User: The target is the antitermination protein: MNAKVNNKTMDWSKLSAHQWLEQYGLWVRSTKSKVSANPLACLIDQNDTTRIRSSKVSMPCEIEDYEAVEVSKLLAAMHNDEREFLQERAWLLILKYENDWSYRTIANTHGVGKDTVRKEIDKGLAYLDGKIEALAEFDNEKKSR
The starting binder is: HYSPPRRLLKSGKLSPEQRKQLAVAVARYLLHQGASIEEIEEVIDDLFPDDPEAREAAREFLQ

Predicted complex (target, then binder):
Amino acid sequence: MNAKVNNKTMDWSKLSAHQWLEQYGLWVRSTKSKVSANPLACLIDQNDTTRIRSSKVSMPCEIEDYEAVEVSKLLAAMHNDEREFLQERAWLLILKYENDWSYRTIANTHGVGKDTVRKEIDKGLAYLDGKIEALAEFDNEKKSR
Amino acid sequence: HYSPPRRLLKSGKLSPEQRKQLAVAVARYLLHQGASIEEIEEVIDDLFPDDPEAREAAREFLQ
């Protein structure tokens, strides 16, 4: 069996945080999103009901499963941070990109202003951009100390 | 710890579809973290005790 298991080299530098999360949202909503990186989860039925409802999907998902898993791990690390403001921002990013909620919907459900939501999401994206840049620099350092 | 989604659920402002989406998002997050199906179902039951449709959406995702 020739699975694409060893395609583990992530090129973090090719996309921004916004673009990675945009692609991750497409991956989650597409019929391709059922593949899990967790080996125990490989027994899970891949015909889940969370596939895309065709709302705003206008472009194909261009990332592969292993890339989507790495984005998911990055979000989870942010969510598991001990600092509560990062946990909150991680969930705002999930609502925005994974669930495709508008700023207005997020604002209404949280009882806050739309501009507050936009600013908090922008801060979350900036945090992830920093993490992505560090990951990309680490790869470059391995090439040219 | 699920303080942000728990606070959102307590707000009473979510539609049934939004609650389903949130349940699936929680389940997906835990699955990618390596939680067992049993652990995920326990969290889903705790967060959505009064919403069998949301729990079913998470269960369908896990299958």
């Amino acid at each position: 069996m020739n699975a694409k298991v060893n395609n583990k080299t992530m090129d973090w530098s090719k996309l921004s945080a916004h673009q990675w999360l945009e692609q991750y949202g497409l991956w989650v909503r597409s019929t391709k999103s059922k593949v899990s990186a967790n080996p125990l989860a490989c027994l899970i039925d891949q015909n889940d009901t969370t596939r895309i409802r065709s709302s705003k999907v206008s472009m194909p998902c261009e990332i592969e499963d292993y890339e989507a898993v790495e984005v998911s791990k990055l979000l989870a690390a942010m969510h598991n941070d001990e600092r509560e403001f990062l946990q909150e921002r991680a969930w705002l990013l999930i609502l925005k990109y994974e669930n495709d909620w508008s700023y207005r919907t997020i604002a209404n459900t949280h009882g806050v202003g739309k501009d507050t939501v936009r600013k908090e999401i922008d801060k979350g994206l900036a945090y992830l951009d920093g993490k992505i840049e560090a990951l990309a620099e680490f790869d470059n350092e391995k090439k040219s100390r | 710890h699920y303080s942000p989604p728990r606070r959102l659920l307590k707000s009473g402002k979510l539609s049934p579809e939004q609650r389903k989406q949130l349940a699936v998002a929680v389940a997906r997050y835990l699955l990618h973290q390596g939680a067992s199906i049993e652990e995920i179902e326990e969290v889903i039951d705790d967060l959505f005790p009064d919403d069998p449709e949301a729990r079913e959406a998470a269960r369908e995702f896990l299958q």

Expert: Every structure and outcome here comes from computation, and none from measurement.

User: What does the binder substitution Q21N do in the first trial?

Expert: It ranks worse. Q21, in helix 2, hydrogen-bonds to target W101, whereas asparagine only grazes target N99 and W101, and the pose shifts. The amide, now one carbon closer to the backbone, probably cannot reach its partner.

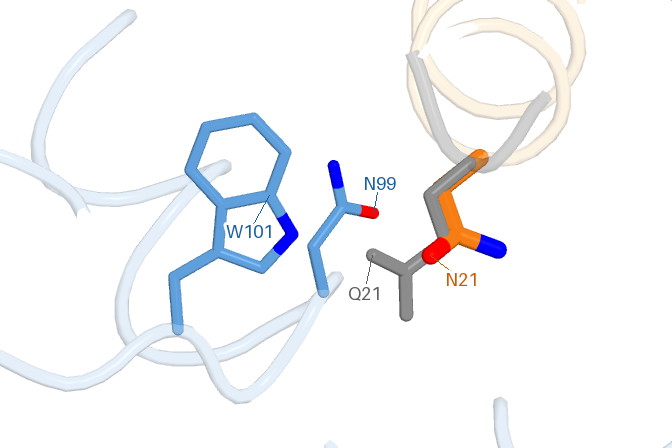
Q21N, with the old side chain gray, the new one orange, and target N99 and W101 blue. In every panel, a dashed line is a polar contact in that particular model; the text counts only contacts that most of the models share.

User: What about A25S, a turn along that helix?

Expert: Predicted affinity rises. Alanine makes only glancing contact here, while serine hydrogen-bonds to target E98 and N99. Its hydroxyl seems to supply a polar partner with little added bulk. A25S enters the template, the best design so far, on which each trial builds.

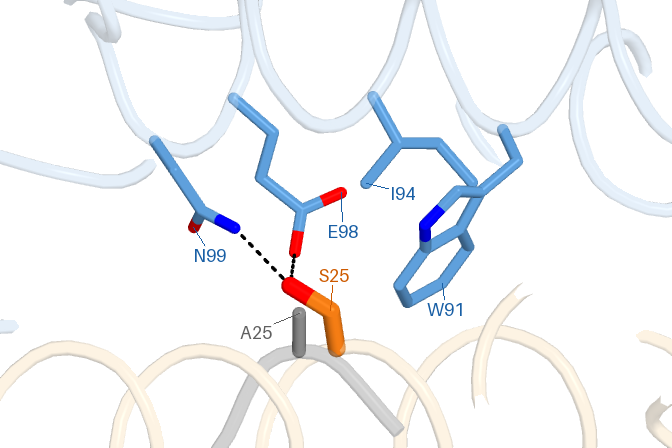
A25S beside target W91, I94, E98 and N99.

User: And L8K in helix 1?

Expert: The calculation strongly disfavors it. Leucine nestles against target W101, T109 and H110, but lysine only skims T109. The pose shifts, bringing binder L9 and K10 onto T109 and breaking the salt bridge from binder R7 to target E88. A charge is probably hard to accommodate on this partly aromatic patch.

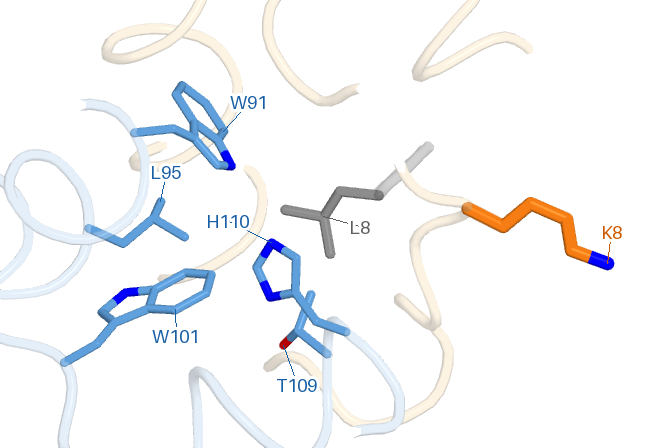
L8K near target W101, T109 and H110.

User: How does R28V in helix 2 fare?

Expert: It ranks far lower. Arginine lies against target V28 and E98, forming a salt bridge with the latter. Valine merely brushes target Y24 and E98, suggesting that reach, positive charge or both matter here.

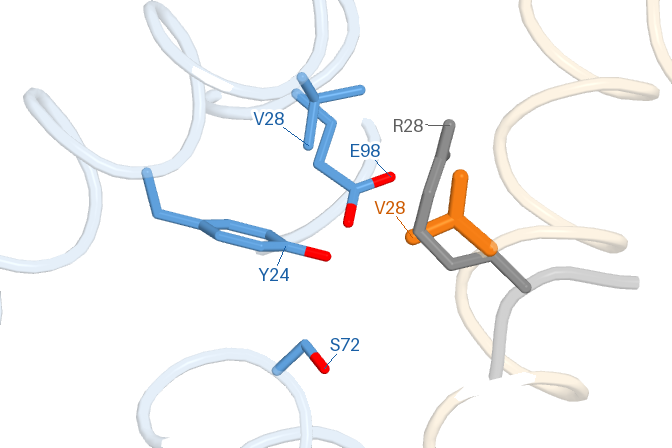
R28V with target Y24, V28, S72 and E98.

User: What happens with K13H, in the loop after helix 1?

Expert: Predicted affinity falls. Lysine rests on target T109, while histidine hardly engages it or neighboring N108. Binder P4 also loses contact with target E88. The ring may follow this surface less well than a long, flexible chain.

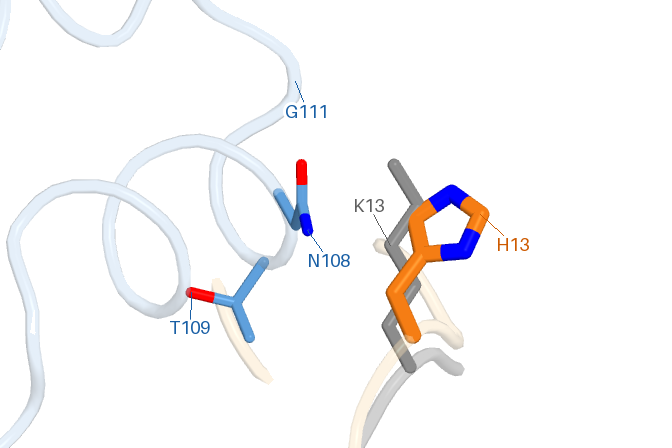
K13H beside target N108, T109 and G111.

User: Back at position 8, what does L8R do?

Expert: It is predicted to be very harmful. Leucine's contacts with target W101, T109 and H110 vanish, and arginine finds no lasting partner. The binder shifts again, with its L9 and K10 replacing its K13 and L14 against T109. Like L8K, this suggests that the site suits a hydrophobic side chain.

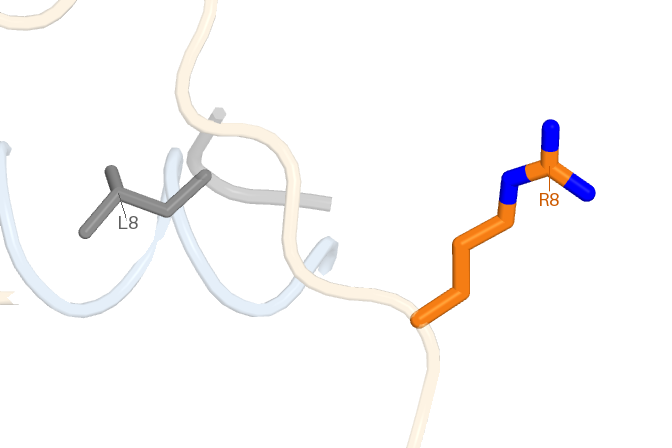
L8R, with the old binder laid onto the new pose.

User: And Y29V in helix 2?

Expert: It ranks far higher and joins the template. Both side chains sit against target A76 and H79, so the gains appear elsewhere: binder Y2 meets target H79, binder H32 meets target K73, and binder Q33 hydrogen-bonds to the backbone of target A76. Removing the bulky ring may let the surrounding surfaces settle together.

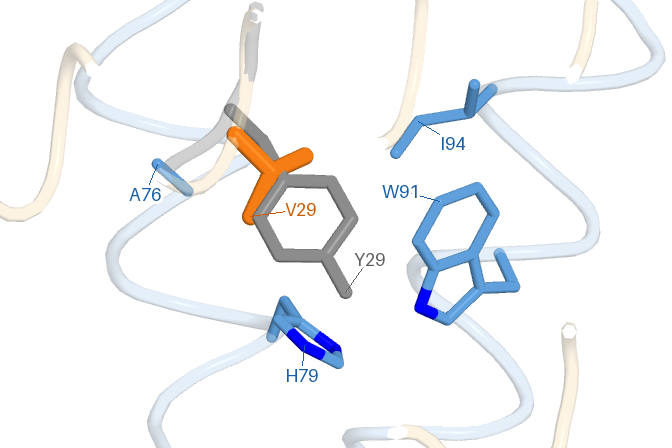
Y29V among target A76, H79, W91 and I94.

User: What about Q33Y, farther along the helix?

Expert: Predicted affinity is about the same, and the template keeps Q33. Tyrosine preserves the contacts with target A76 and N80 but gives up the hydrogen bond to A76's backbone. Either that bond contributes little or the ring compensates for it.

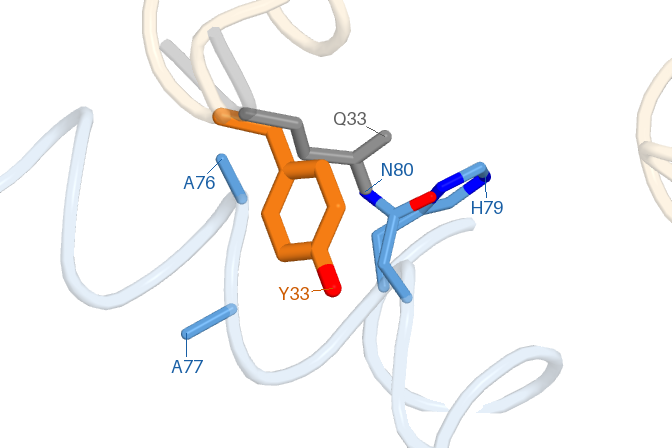
Q33Y near target A76, H79 and N80.

User: How does Q21Y compare?

Expert: It ranks lower. In this template, glutamine hydrogen-bonds to target W101 and the backbone of target N99. Tyrosine loses both bonds and leans on target K32 instead. Binder Q33 gains a hydrogen bond to target H79, but that apparently does not make up the loss.

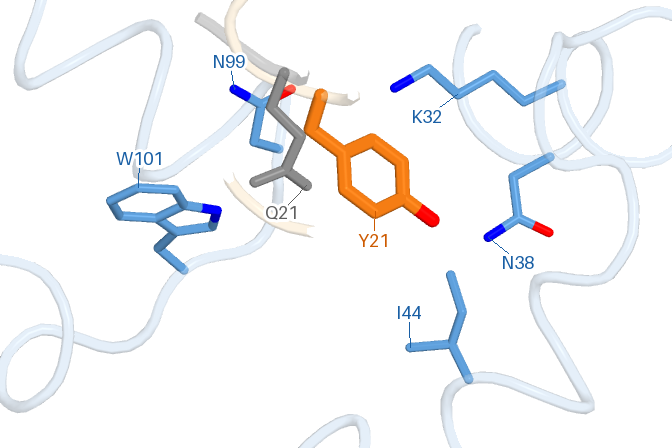
Q21Y with target K32, N99 and W101.

User: What if L14K/Q21L/R28M changes the loop and helix 2 together?

Expert: It ranks far worse, and the calculation cannot place the binder reliably. In the template, L14 touches target T109, Q21 bonds to target N99 and W101, and R28 pairs with target E98. Leucine and methionine side chains cannot supply those polar interactions, a plausible cost, though no single substitution can be blamed.

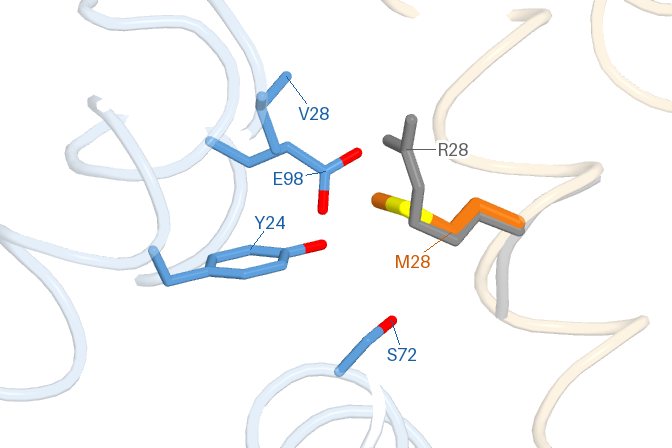
R28M, with the variant laid onto the earlier pose, near target Y24, V28, S72 and E98.

User: And S25Y?

Expert: Predicted affinity falls sharply, with no dependable binding arrangement emerging. Serine fits against target W91 while bonding to target E98 and N99. Tyrosine also has a hydroxyl, but its ring is probably too large for a space that accepts alanine and serine.

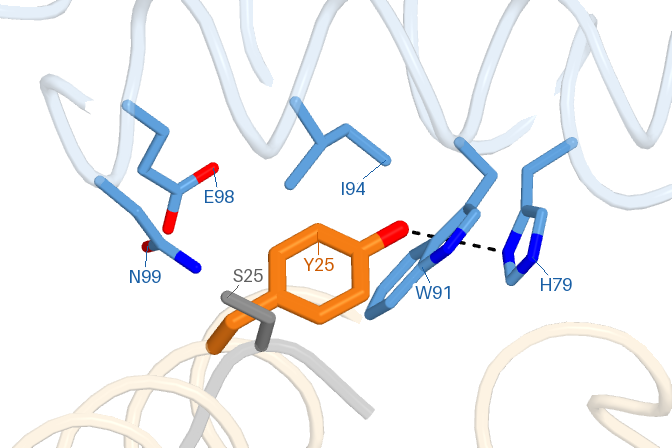
S25Y near target W91, I94, E98 and N99.

User: What comes of L14V/L22I/F61Q?

Expert: The combination is predicted to be harmless, ranking about level, and the template is unchanged. V14 keeps leucine's contact with target T109. In helix 2, I22 retains target W91 and adds W101, while binder L8 also gains W91. In helix 4, Q61 loses phenylalanine's faint contact with target K34. Conservative hydrophobic swaps and a peripheral change seem tolerable together.

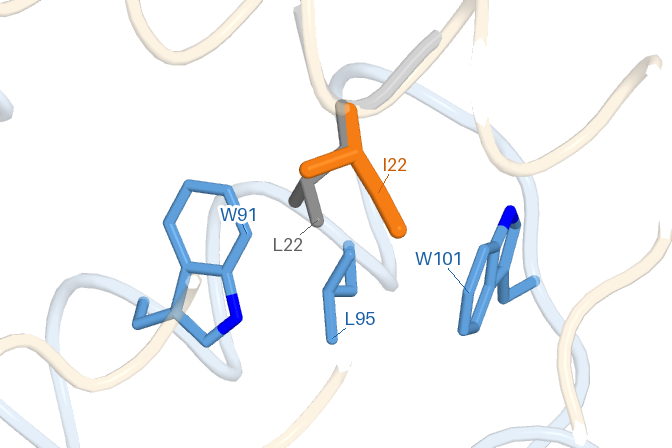
L22I beside target W91, L95 and W101.

User: And K13Q/V29M/F61D?

Expert: This set is strongly disfavored by the calculation. Q13 loses lysine's contact with target T109 and its hydrogen bond to the backbone of target N108. M29 keeps target A76 and H79 and adds W91, and D61 forms a salt bridge with target K32. The loop's lost contacts or renewed bulk at position 29 might outweigh those additions, but the trial does not separate them.

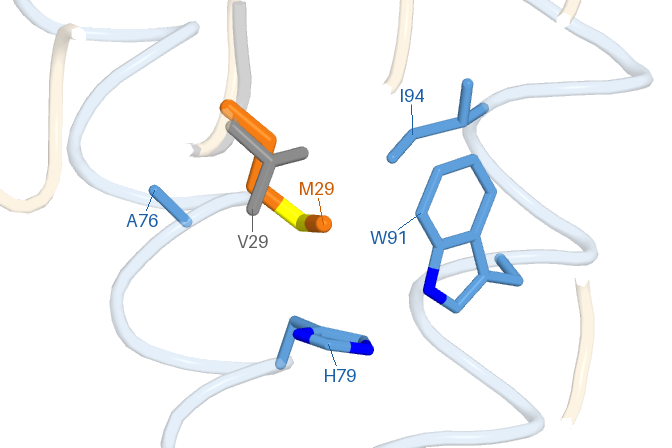
V29M among target A76, H79, W91 and I94.

User: What does K13G do alone?

Expert: It is predicted to be harmful. Glycine keeps neither of lysine's contacts with target N108 and T109, and it may also loosen the loop. Together with K13H, this points to a useful role for lysine's long side chain.

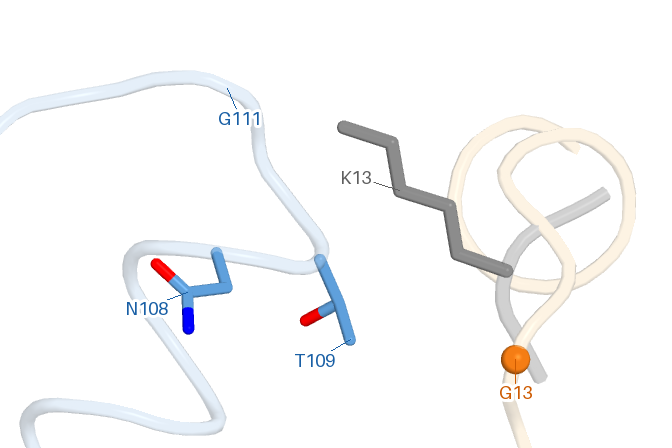
K13G beside target N108, T109 and G111.

User: How about H1P/P4L/L8I, at the N-terminus and in helix 1?

Expert: It ranks better, and all three enter the template. H1 has no stable partner, whereas the backbone of P1 hydrogen-bonds to target H79 and W91. P4 contacts target E88 and W91, while L4 keeps E88 and trades W91 for target L92 and H110. I8 stays on target W101 and T109 but leaves H110.

Elsewhere, binder S11 replaces K13 against target T109, binder Q33 bonds to target H79, and binder L22 and S25 lose target W91. The N-terminal region may fit better overall, but the credit belongs to the set.

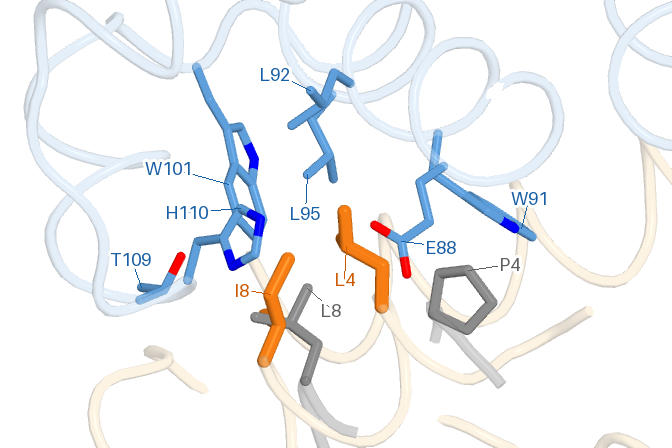
P4L and L8I with target E88, W91, L92, W101, T109 and H110.

User: And L4E/Q21R/H32G?

Expert: It ranks far lower. E4 hydrogen-bonds to target H110 but loses target L92 and brings negative charge near target E88. R21 keeps the bond to target N99, loses the one to target W101, and approaches the like charge of target R29. In helix 2, G32 gives up histidine's hydrogen bond to target S72 and contact with target K73. Repulsion and lost contacts may both contribute.

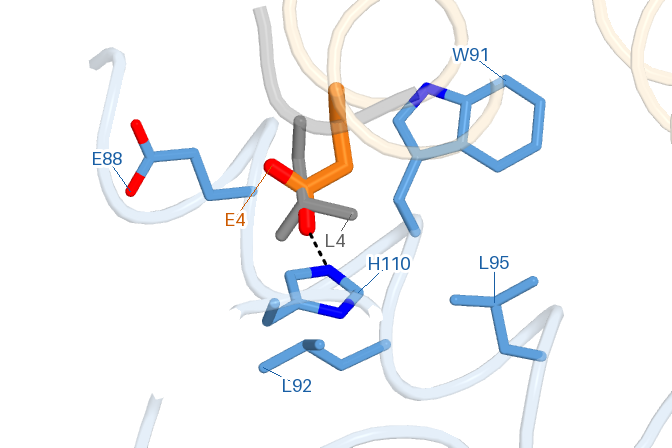
L4E near target E88, W91, L92 and H110.

User: Which design ranks best overall?

Expert: The template carrying H1P/P4L/L8I/A25S/Y29V ranks far above the start, and its interface is predicted with confidence. Its sequence is: PYSLPRRILKSGKLSPEQRKQLAVSVARVLLHQGASIEEIEEVIDDLFPDDPEAREAAREFLQ

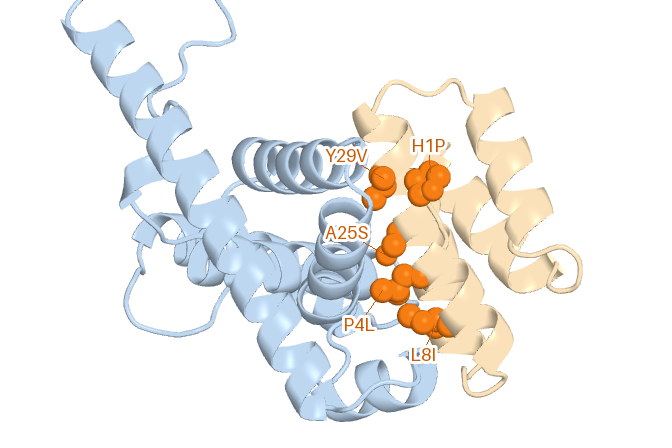
The final complex, with the target pale blue, the binder pale orange, and side chains that differ from the start as orange spheres.

User: What does this target want from a binder?

Expert: Along binder helix 2, the predictions favor polar side chains of matching reach: glutamine at 21 for target N99 and W101, a small serine at 25 for target E98 and N99, and arginine at 28 for E98. They prefer compact valine at 29 against target A76 and H79, with binder H32 and Q33 making hydrogen bonds nearby.

Toward the binder's N-terminus, they favor a branched hydrophobic residue at 8 against target W101 and T109, and lysine at 13 near target N108. P1 and L4 are favored in combination with I8.

The predictions argue against positive charge at binder position 8, shortening 13, 21 or 28, and tyrosine at 21, 25 or 29. More tentatively, since the evidence is a combined trial, they discourage placing like charges beside target E88 and R29.